Student: A tyrosine stands out at this site, on a target strand facing the binder. The target is a jacalin-type lectin domain-containing protein from pineapple, Ananas comosus, and the design is a 79-residue minibinder.

Target sequence: MGVVKEGPWGGDKEGKPFDTKTVGWILGFEVWYDDYITGIRFNYKQDGFEIWTPVQISRRLTGIRVTVDSKDNLTVVRSLTLVAGPNISYGPYGSSGAGNSFSANGTNIVGFFGRSSTELINAIGIYINT

Starting binder: HRKRRYRVRVEFYVYPSKEAYEKAVEELLEKYKDSADEIVEEEDYVRVTVNVNGVKYTYVVWRDGDHYFFVKTTEREIN

Predicted complex (target, then binder):
């Protein structure tokens, strides 16, 4: 199966686009949040591996759940959950209110794209192997 | 009205051997046996949650077949 893009979910006007393109293994992530997702950073690497224990390496992120809501008349990402491994998920970060929910799942996430501003993530999508 | 803000960091690791994994589980449980807010111990899965000076740490160590995983999650308020 090839890599497909899912999303982005969120607004299509505000913020600056970001796009990792397809990358290798996801080694980790950071999320900043209050009631909304205010920032996100992904750690990924294709360099030679570190051999000693524990070695930092991706366990595959296999899915994403996102809620989208309005803030100051802008459509933005409100909450984010990343799914990884057997019965493991991270999040929800932010506040999972009554906003519209979206999800995508596959064998592994290999990249992220969307739109971000200084205080909010306006939209997020994924590159995912199905 | 005060808005609370948070930062979470999640880091993924693997252990190179069953022996390294077993030692890590033993050390994790021993280190936090008296201080953890929560310890969940199942076959091939351990989760320890501890709060230190307002920072929440969650350590998950598990096995899937011949692969041995560790995930560290750090969450803190940043306001």
């Amino acid at each position: 199966m090839g890599v497909v893009k899912e999303g982005p979910w969120g607004g299509d006007k505000e913020g600056k686009p970001f796009d990792t393109k397809t990358v290798g293994w996801i080694l980790g992530f950071e999320v900043w949040y209050d009631d909304y997702i205010t920032g996100i950073r992904f750690n990924y690497k294709q360099d030679g591996f570190e051999i000693w224990t524990p070695v930092q390496i991706s366990r595959r992120l296999t899915g994403i759940r996102v809620t989208v809501d309005s803030k100051d008349n802008l459509t933005v990402v409100r909450s984010l959950t990343l799914v990884a491994g057997p019965n493991i998920s991270y999040g929800p970060y932010g506040s999972s209110g009554a906003g519209n929910s979206f999800s995508a799942n596959g064998t592994n996430i290999v990249g992220f794209f969307g739109r971000s501003s200084t205080e909010l993530i306006n939209a997020i999508g994924i590159y995912i192997n199905t | 009205h005060r808005k609370r803000r948070y930062r979470v960091r999640v880091e993924f690791y693997v252990y190179p051997s069953k022996e390294a994994y077993e030692k890590a589980v033993e050390e994790l449980l021993e280190k936090y046996k008296d201080s953890a807010d929560e310890i969940v111990e199942e076959e091939d899965y351990v989760r320890v949650t501890v709060n230190v000076n307002g920072v929440k740490y969650t350590y998950v160590v598990w096995r899937d077949g011949d692969h041995y995983f560790f995930v560290k999650t750090t969450e803190r308020e940043i306001n």

Tutor: That tyrosine is Y90. Nearby, the binder's first strand pairs backbone to backbone with target L27, F29, V31 and Y33. All the structures and binding effects here come from computation rather than measurement.

Student: The first trial is V8A+Y13F, both in that first strand. Binder V8 pairs with target V31 and packs against V31, Y33 and Y93, while binder Y13 rests on target P54, V55 and Q56. Is this bad news for binding?

Tutor: Yes, it is predicted to be very bad news. The variant has no reliable placement on the target. Alanine may leave a gap where valine sat, but the two changes cannot be separated here. The start remains the running best.

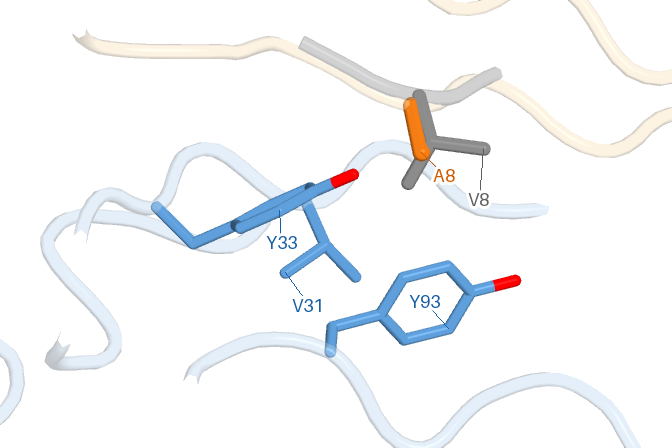
V8A beside target V31, Y33 and Y93, with the old side chain gray, the new one orange and target residues blue. These views use one predicted model apiece and draw its polar contacts as dashes; the discussion ignores those that don't recur across predictions.

Student: Next door, binder R9 packs against target E30 and forms a salt bridge with it, close to the target's positive R41. Is R9K an upgrade or a downgrade?

Tutor: A predicted downgrade. Lysine keeps both the packing and the salt bridge, so the contacts do not explain the loss.

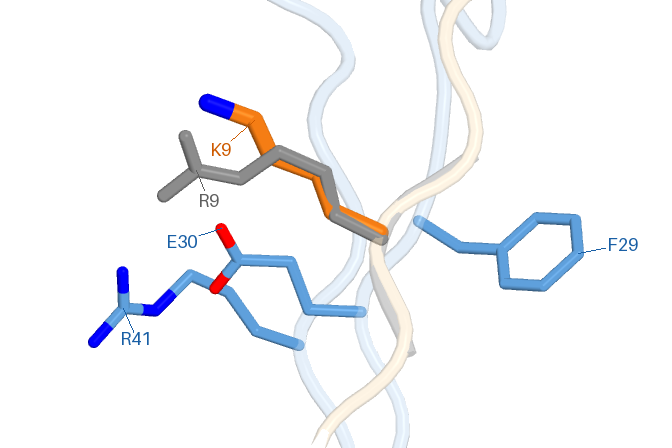
R9K with target F29, E30 and R41.

Student: Binder V10 hydrogen-bonds through its backbone to target F29, and its side chain lies against F29 and Y90. Could V10P boost binding?

Tutor: No, it is expected to reduce binding sharply, and no dependable pose emerges. Proline has no backbone amide hydrogen to donate, and its ring restricts the chain, so it probably disrupts the strand pairing.

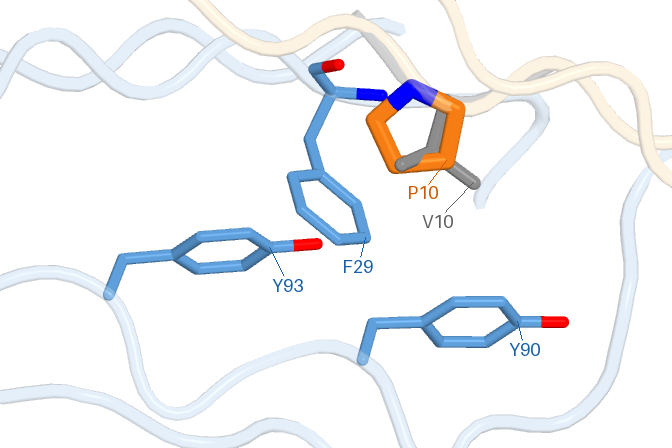
V10P with target F29, Y90 and Y93.

Student: Binder R7 makes a salt bridge with target E30 and leans on W32, and binder Y13 covers target P54 through Q56. Does R7V+Y13L reduce the binder's hold?

Tutor: No, the modelled hold is about the same, so neither change is kept. V7 still touches target W32 without the salt bridge, and L13 makes no lasting contact. Both that bridge and the tyrosine's packing seem dispensable, unless opposing effects cancel.

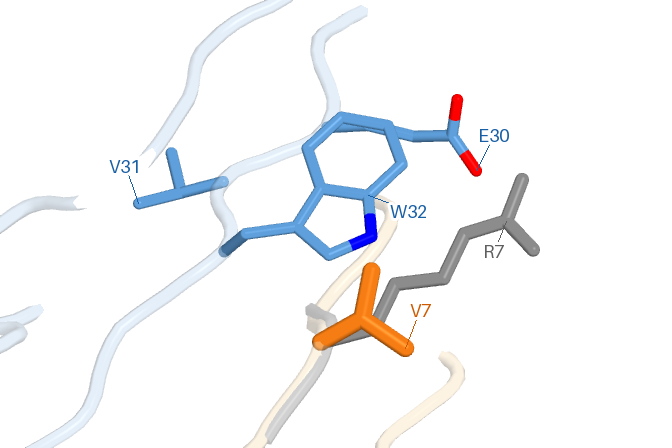
R7V with target E30, V31 and W32.

Student: In a binder loop, K3 packs against target D34 and forms a salt bridge with it, but also sits near target K71. Is K3V bad news?

Tutor: Neither good nor bad, by the prediction. V3 still touches D34, and binder R5 gains a salt bridge to target E119. That bridge, or relief from the like charge of K71, may offset the lost attraction.

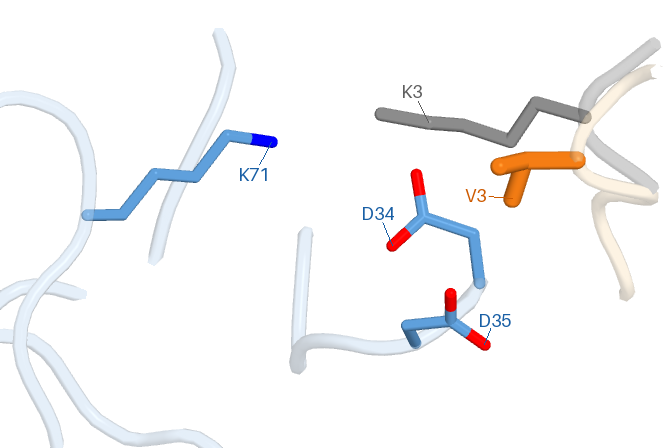
K3V with target D34, D35 and K71.

Student: V8M+V10D replaces the binder valine against target V31, Y33 and Y93 and the one against target F29 and Y90. An upgrade or a downgrade?

Tutor: A large computed downgrade, with no trustworthy bound arrangement. Burying aspartate's charge among aromatic rings is probably costly, and the longer methionine may fit poorly too. Either or both could be responsible.

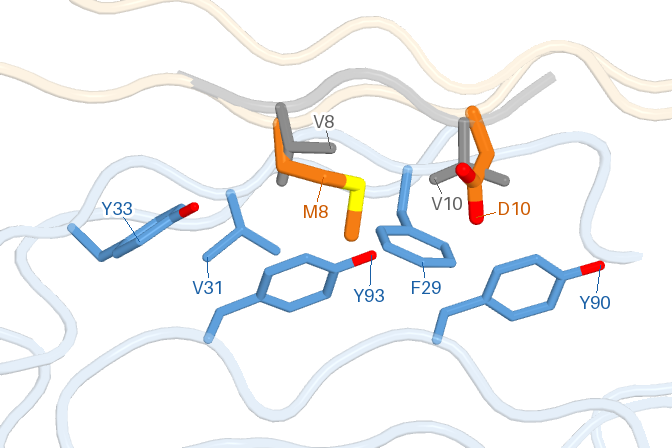
V8M+V10D laid onto the earlier design's pose, with target F29, V31, Y33, Y90 and Y93.

Student: On the binder's fifth strand, V71 touches target Y90. Could V71L boost affinity?

Tutor: No, predicted binding falls. The pose is too uncertain to read contacts from, but leucine may simply be too bulky for the space beside that tyrosine.

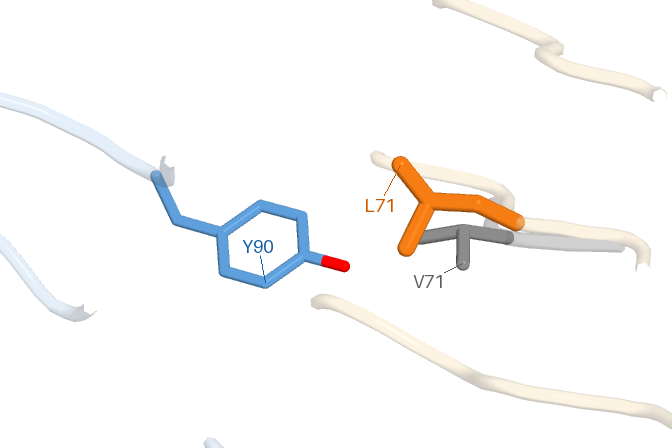
V71L with target Y90.

Student: Y13K puts a charge where the binder's ring meets target P54, V55 and Q56. Does it reduce the hold?

Tutor: No, the computed hold is essentially unaffected, although lysine finds no steady partner on the target. As this change comes alone, it is cleaner evidence that the ring's packing contributes little.

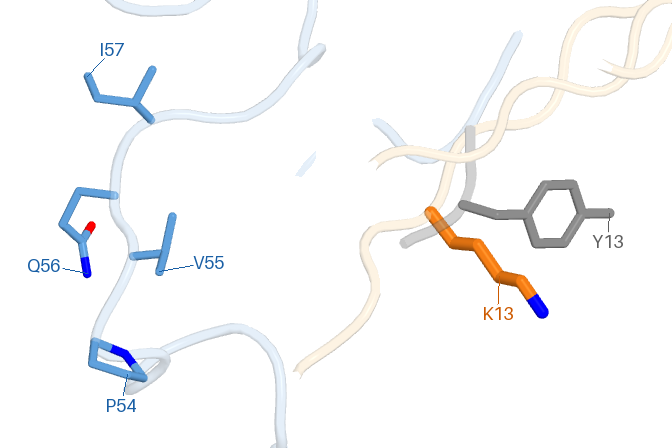
Y13K with target P54, V55, Q56 and I57.

Student: Also in the first strand, binder E11 only grazes target L27, G28 and Q56, and binder Y15 rests on target P54. Is E11Q+Y15L bad news?

Tutor: No, it is predicted to be neutral, and the start is still the running best. Q11 stays marginal and L15 has no stable contact. Binder Y13 loses target V55 and binder W62 loses target R59, while binder Y45 gains target I88. This edge of the interface appears tolerant of rearrangement.

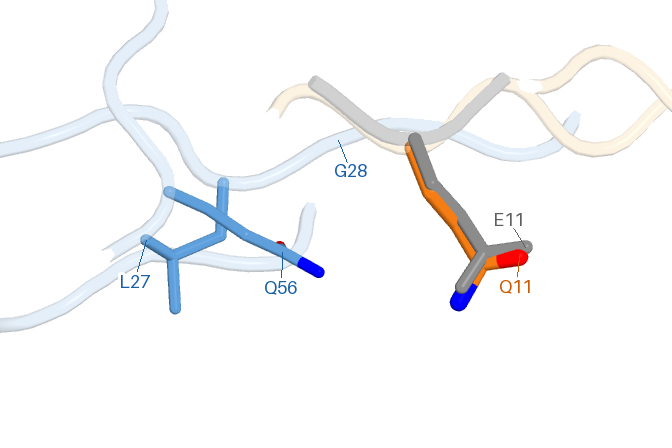
E11Q with target L27, G28 and Q56.

Student: V71S returns to the binder valine that lies against target Y90. Is that variant an upgrade or a downgrade?

Tutor: A predicted upgrade, and it becomes the running best. Serine keeps contact with Y90 and adds a hydrogen bond to it, while binder Y45 picks up target I88. Tyrosine has a polar hydroxyl as well as a ring, so a small polar neighbour plausibly suits it better than valine or the larger leucine.

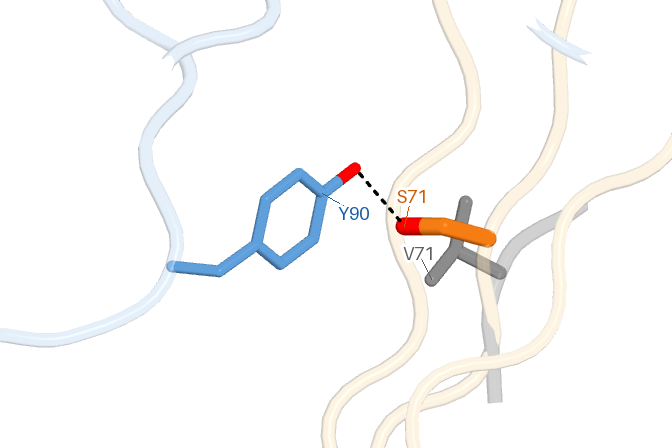
V71S with target Y90.

Student: With S71 carried forward, binder V10 still pairs with target F29 and sits against F29 and Y90. Could V10F boost binding?

Tutor: No, modelled binding drops steeply. Phenylalanine keeps those contacts and also reaches target L82 and Y93, while binder Y13 loses target Q56. The contacts alone do not account for such a fall; perhaps the ring crowds a space that valine already fills.

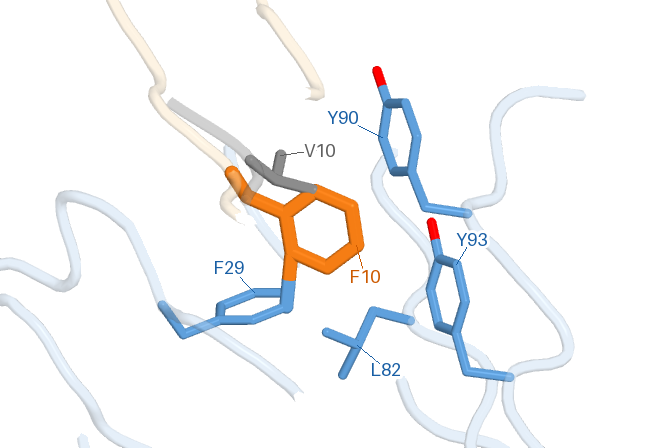
V10F with target F29, L82, Y90 and Y93.

Student: In the running best, binder V8 pairs with target V31 and packs against V31 and Y93. Does V8H loosen the hold?

Tutor: Yes, the predicted hold is reduced. Histidine retains the backbone bond and the Y93 contact but no longer packs against V31. Binder F12 gains target R60, while binder Y13 and E75 lose target Q56 and Y33, respectively. A polar ring probably fits this hydrophobic patch less well than compact valine.

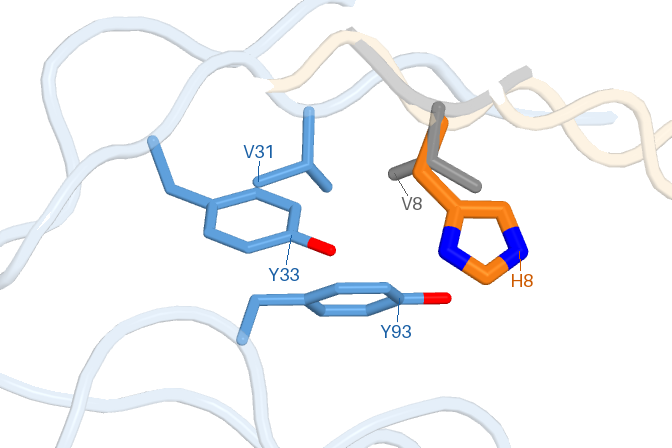
V8H with target V31, Y33 and Y93.

Student: Binder F12 pairs with the backbone of target L27 and touches I26, L27, G28, F29, R59, L61 and Y90. On the fifth strand, binder E75 hydrogen-bonds to target Y33. Is F12L+E75I bad news?

Tutor: No, the prediction is very good news, and both changes enter the running best. L12 keeps the pairing, packs against target L27, G28, R60, L61 and Y90, and gains a backbone hydrogen bond with R60. I75 only brushes target Y33, which binder V8 now touches again. Leucine may settle more easily between the target's strand and loop, or removing glutamate may spare the cost of partly burying a charge. Neither change appears alone, so the credit belongs to the pair.

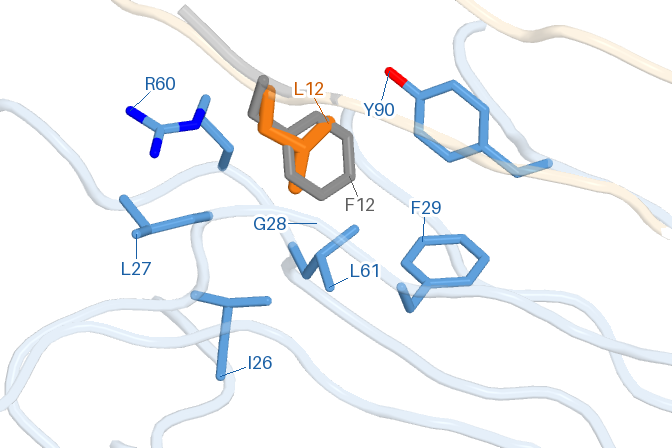
F12L with target I26, L27, G28, F29, R60, L61 and Y90.

Student: Binder R7 now bridges to target E30 and lies on W32, with the target's like-charged R41 close by. Is R7H an upgrade or a downgrade?

Tutor: A computed upgrade, and it joins the running best. Histidine hydrogen-bonds to E30 and packs against both E30 and W32, and binder R9 regains its salt bridge with E30. A mostly neutral ring may satisfy both the acid and the tryptophan while easing repulsion from R41. The earlier valine at this position offered only the W32 contact.

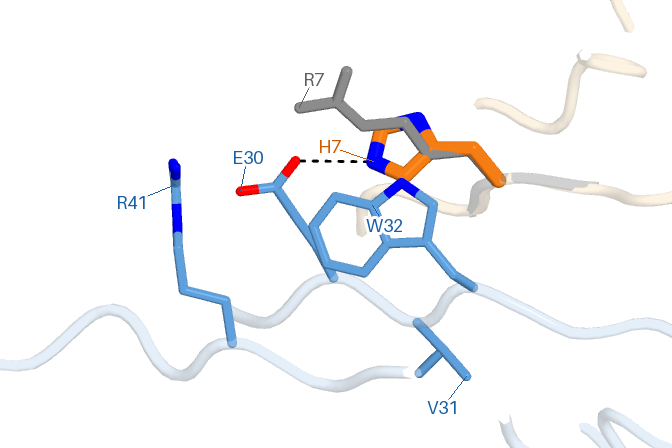
R7H with target E30, V31, W32 and R41.

Student: Binder V10 sits against target F29 and Y90, and binder T73, on the fifth strand, hardly reaches target Y90 and Y93. Could V10L+T73I boost binding?

Tutor: No, it is expected to reduce binding. L10 keeps valine's contacts, I73 packs against Y90, and binder Y45 gains target N87. Crowding around Y90 is a possible cause, though this trial cannot assign it to either change.

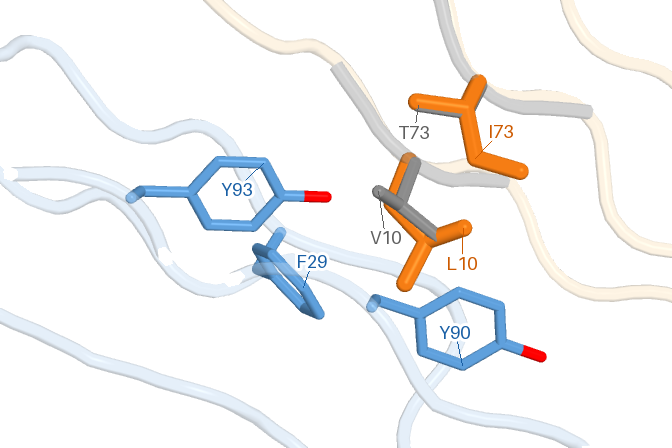
V10L+T73I with target F29, Y90 and Y93.

Student: T73V alters just that binder threonine on the fringe of target Y90 and Y93. Does it reduce the hold?

Tutor: No, the modelled hold stays about level, so threonine remains. V73 packs against Y90 and binder Y45 again reaches target N87, without evident benefit. That casts some suspicion on V10L in the previous trial, although isoleucine at binder position 73 is larger than valine and could behave differently.

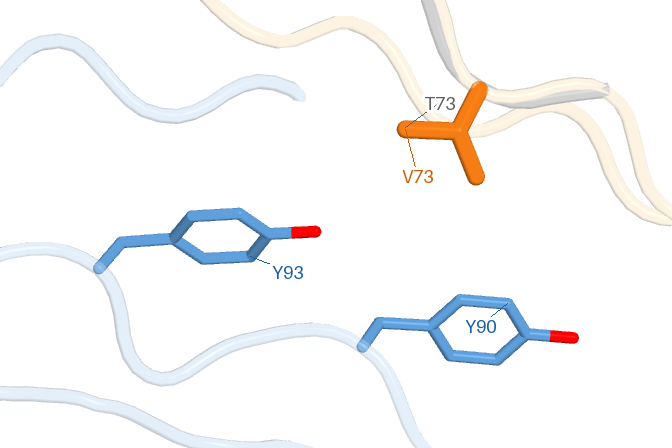
T73V with target Y90 and Y93.

Student: Binder R5, in a loop, hydrogen-bonds to target T38, and binder R9 has its packing and salt bridge with target E30. Is R5K+R9M bad news?

Tutor: Neither good nor bad in the prediction, and the running best stands. K5 just skims target Y33 and D34, M9 packs against E30 without a bridge, and binder V14 gains target R59. Since lysine at position 9 keeps the bridge yet fares worse, charge alone does not seem to decide what suits that spot.

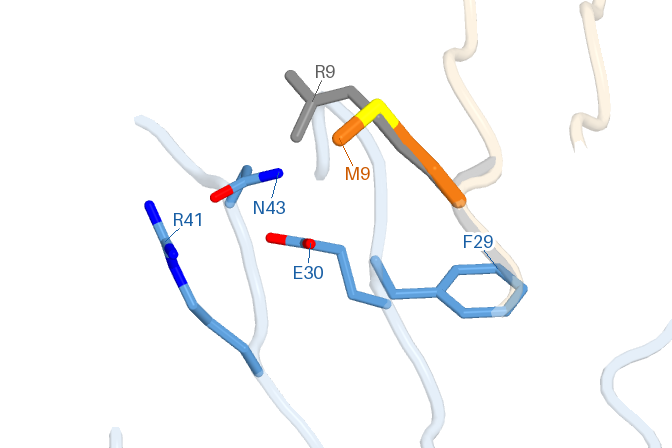
R9M with target F29, E30, R41 and N43.

Student: Which design ranks highest overall?

Tutor: The one carrying R7H+F12L+V71S+E75I. Its predicted binding is far better than the start's, and its interface is modelled with confidence.

Its sequence: HRKRRYHVRVELYVYPSKEAYEKAVEELLEKYKDSADEIVEEEDYVRVTVNVNGVKYTYVVWRDGDHYFFSKTTIREIN

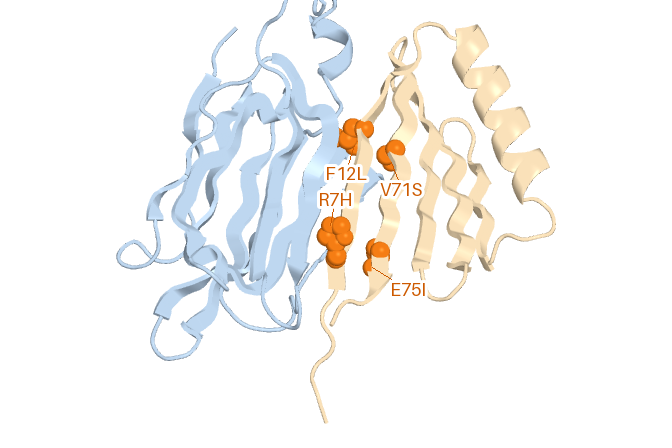
The whole final complex, with the target pale blue, the binder pale orange and side chains that differ from the start as orange spheres.

Student: So what does this target want from a binder?

Tutor: The predictions favor a strand whose Y6, V8, V10 and L12 pair with the backbones of target Y33, V31, F29 and L27. Valine is preferred at binder positions 8 and 10, since every variant replacing either ranks lower. Leucine at 12 is favored together with isoleucine at 75. On the strand's other face, histidine at 7 suits target E30 and W32, and arginine at 9 does better than lysine. Target Y90 favors a small hydrogen-bonding serine at binder position 71. Around this core, binder Y45 and W62 rest on target I88, and binder F69 on target R60.

Binder positions 3, 5, 11, 13 and 15 appear tolerant of the changes tried. The predictions argue against proline or a bulky ring at 10, probably a charge there too, histidine at 8 and leucine at 71. They favor intact strand pairing and side chains that fit the available space, even over larger ones that touch more of the target.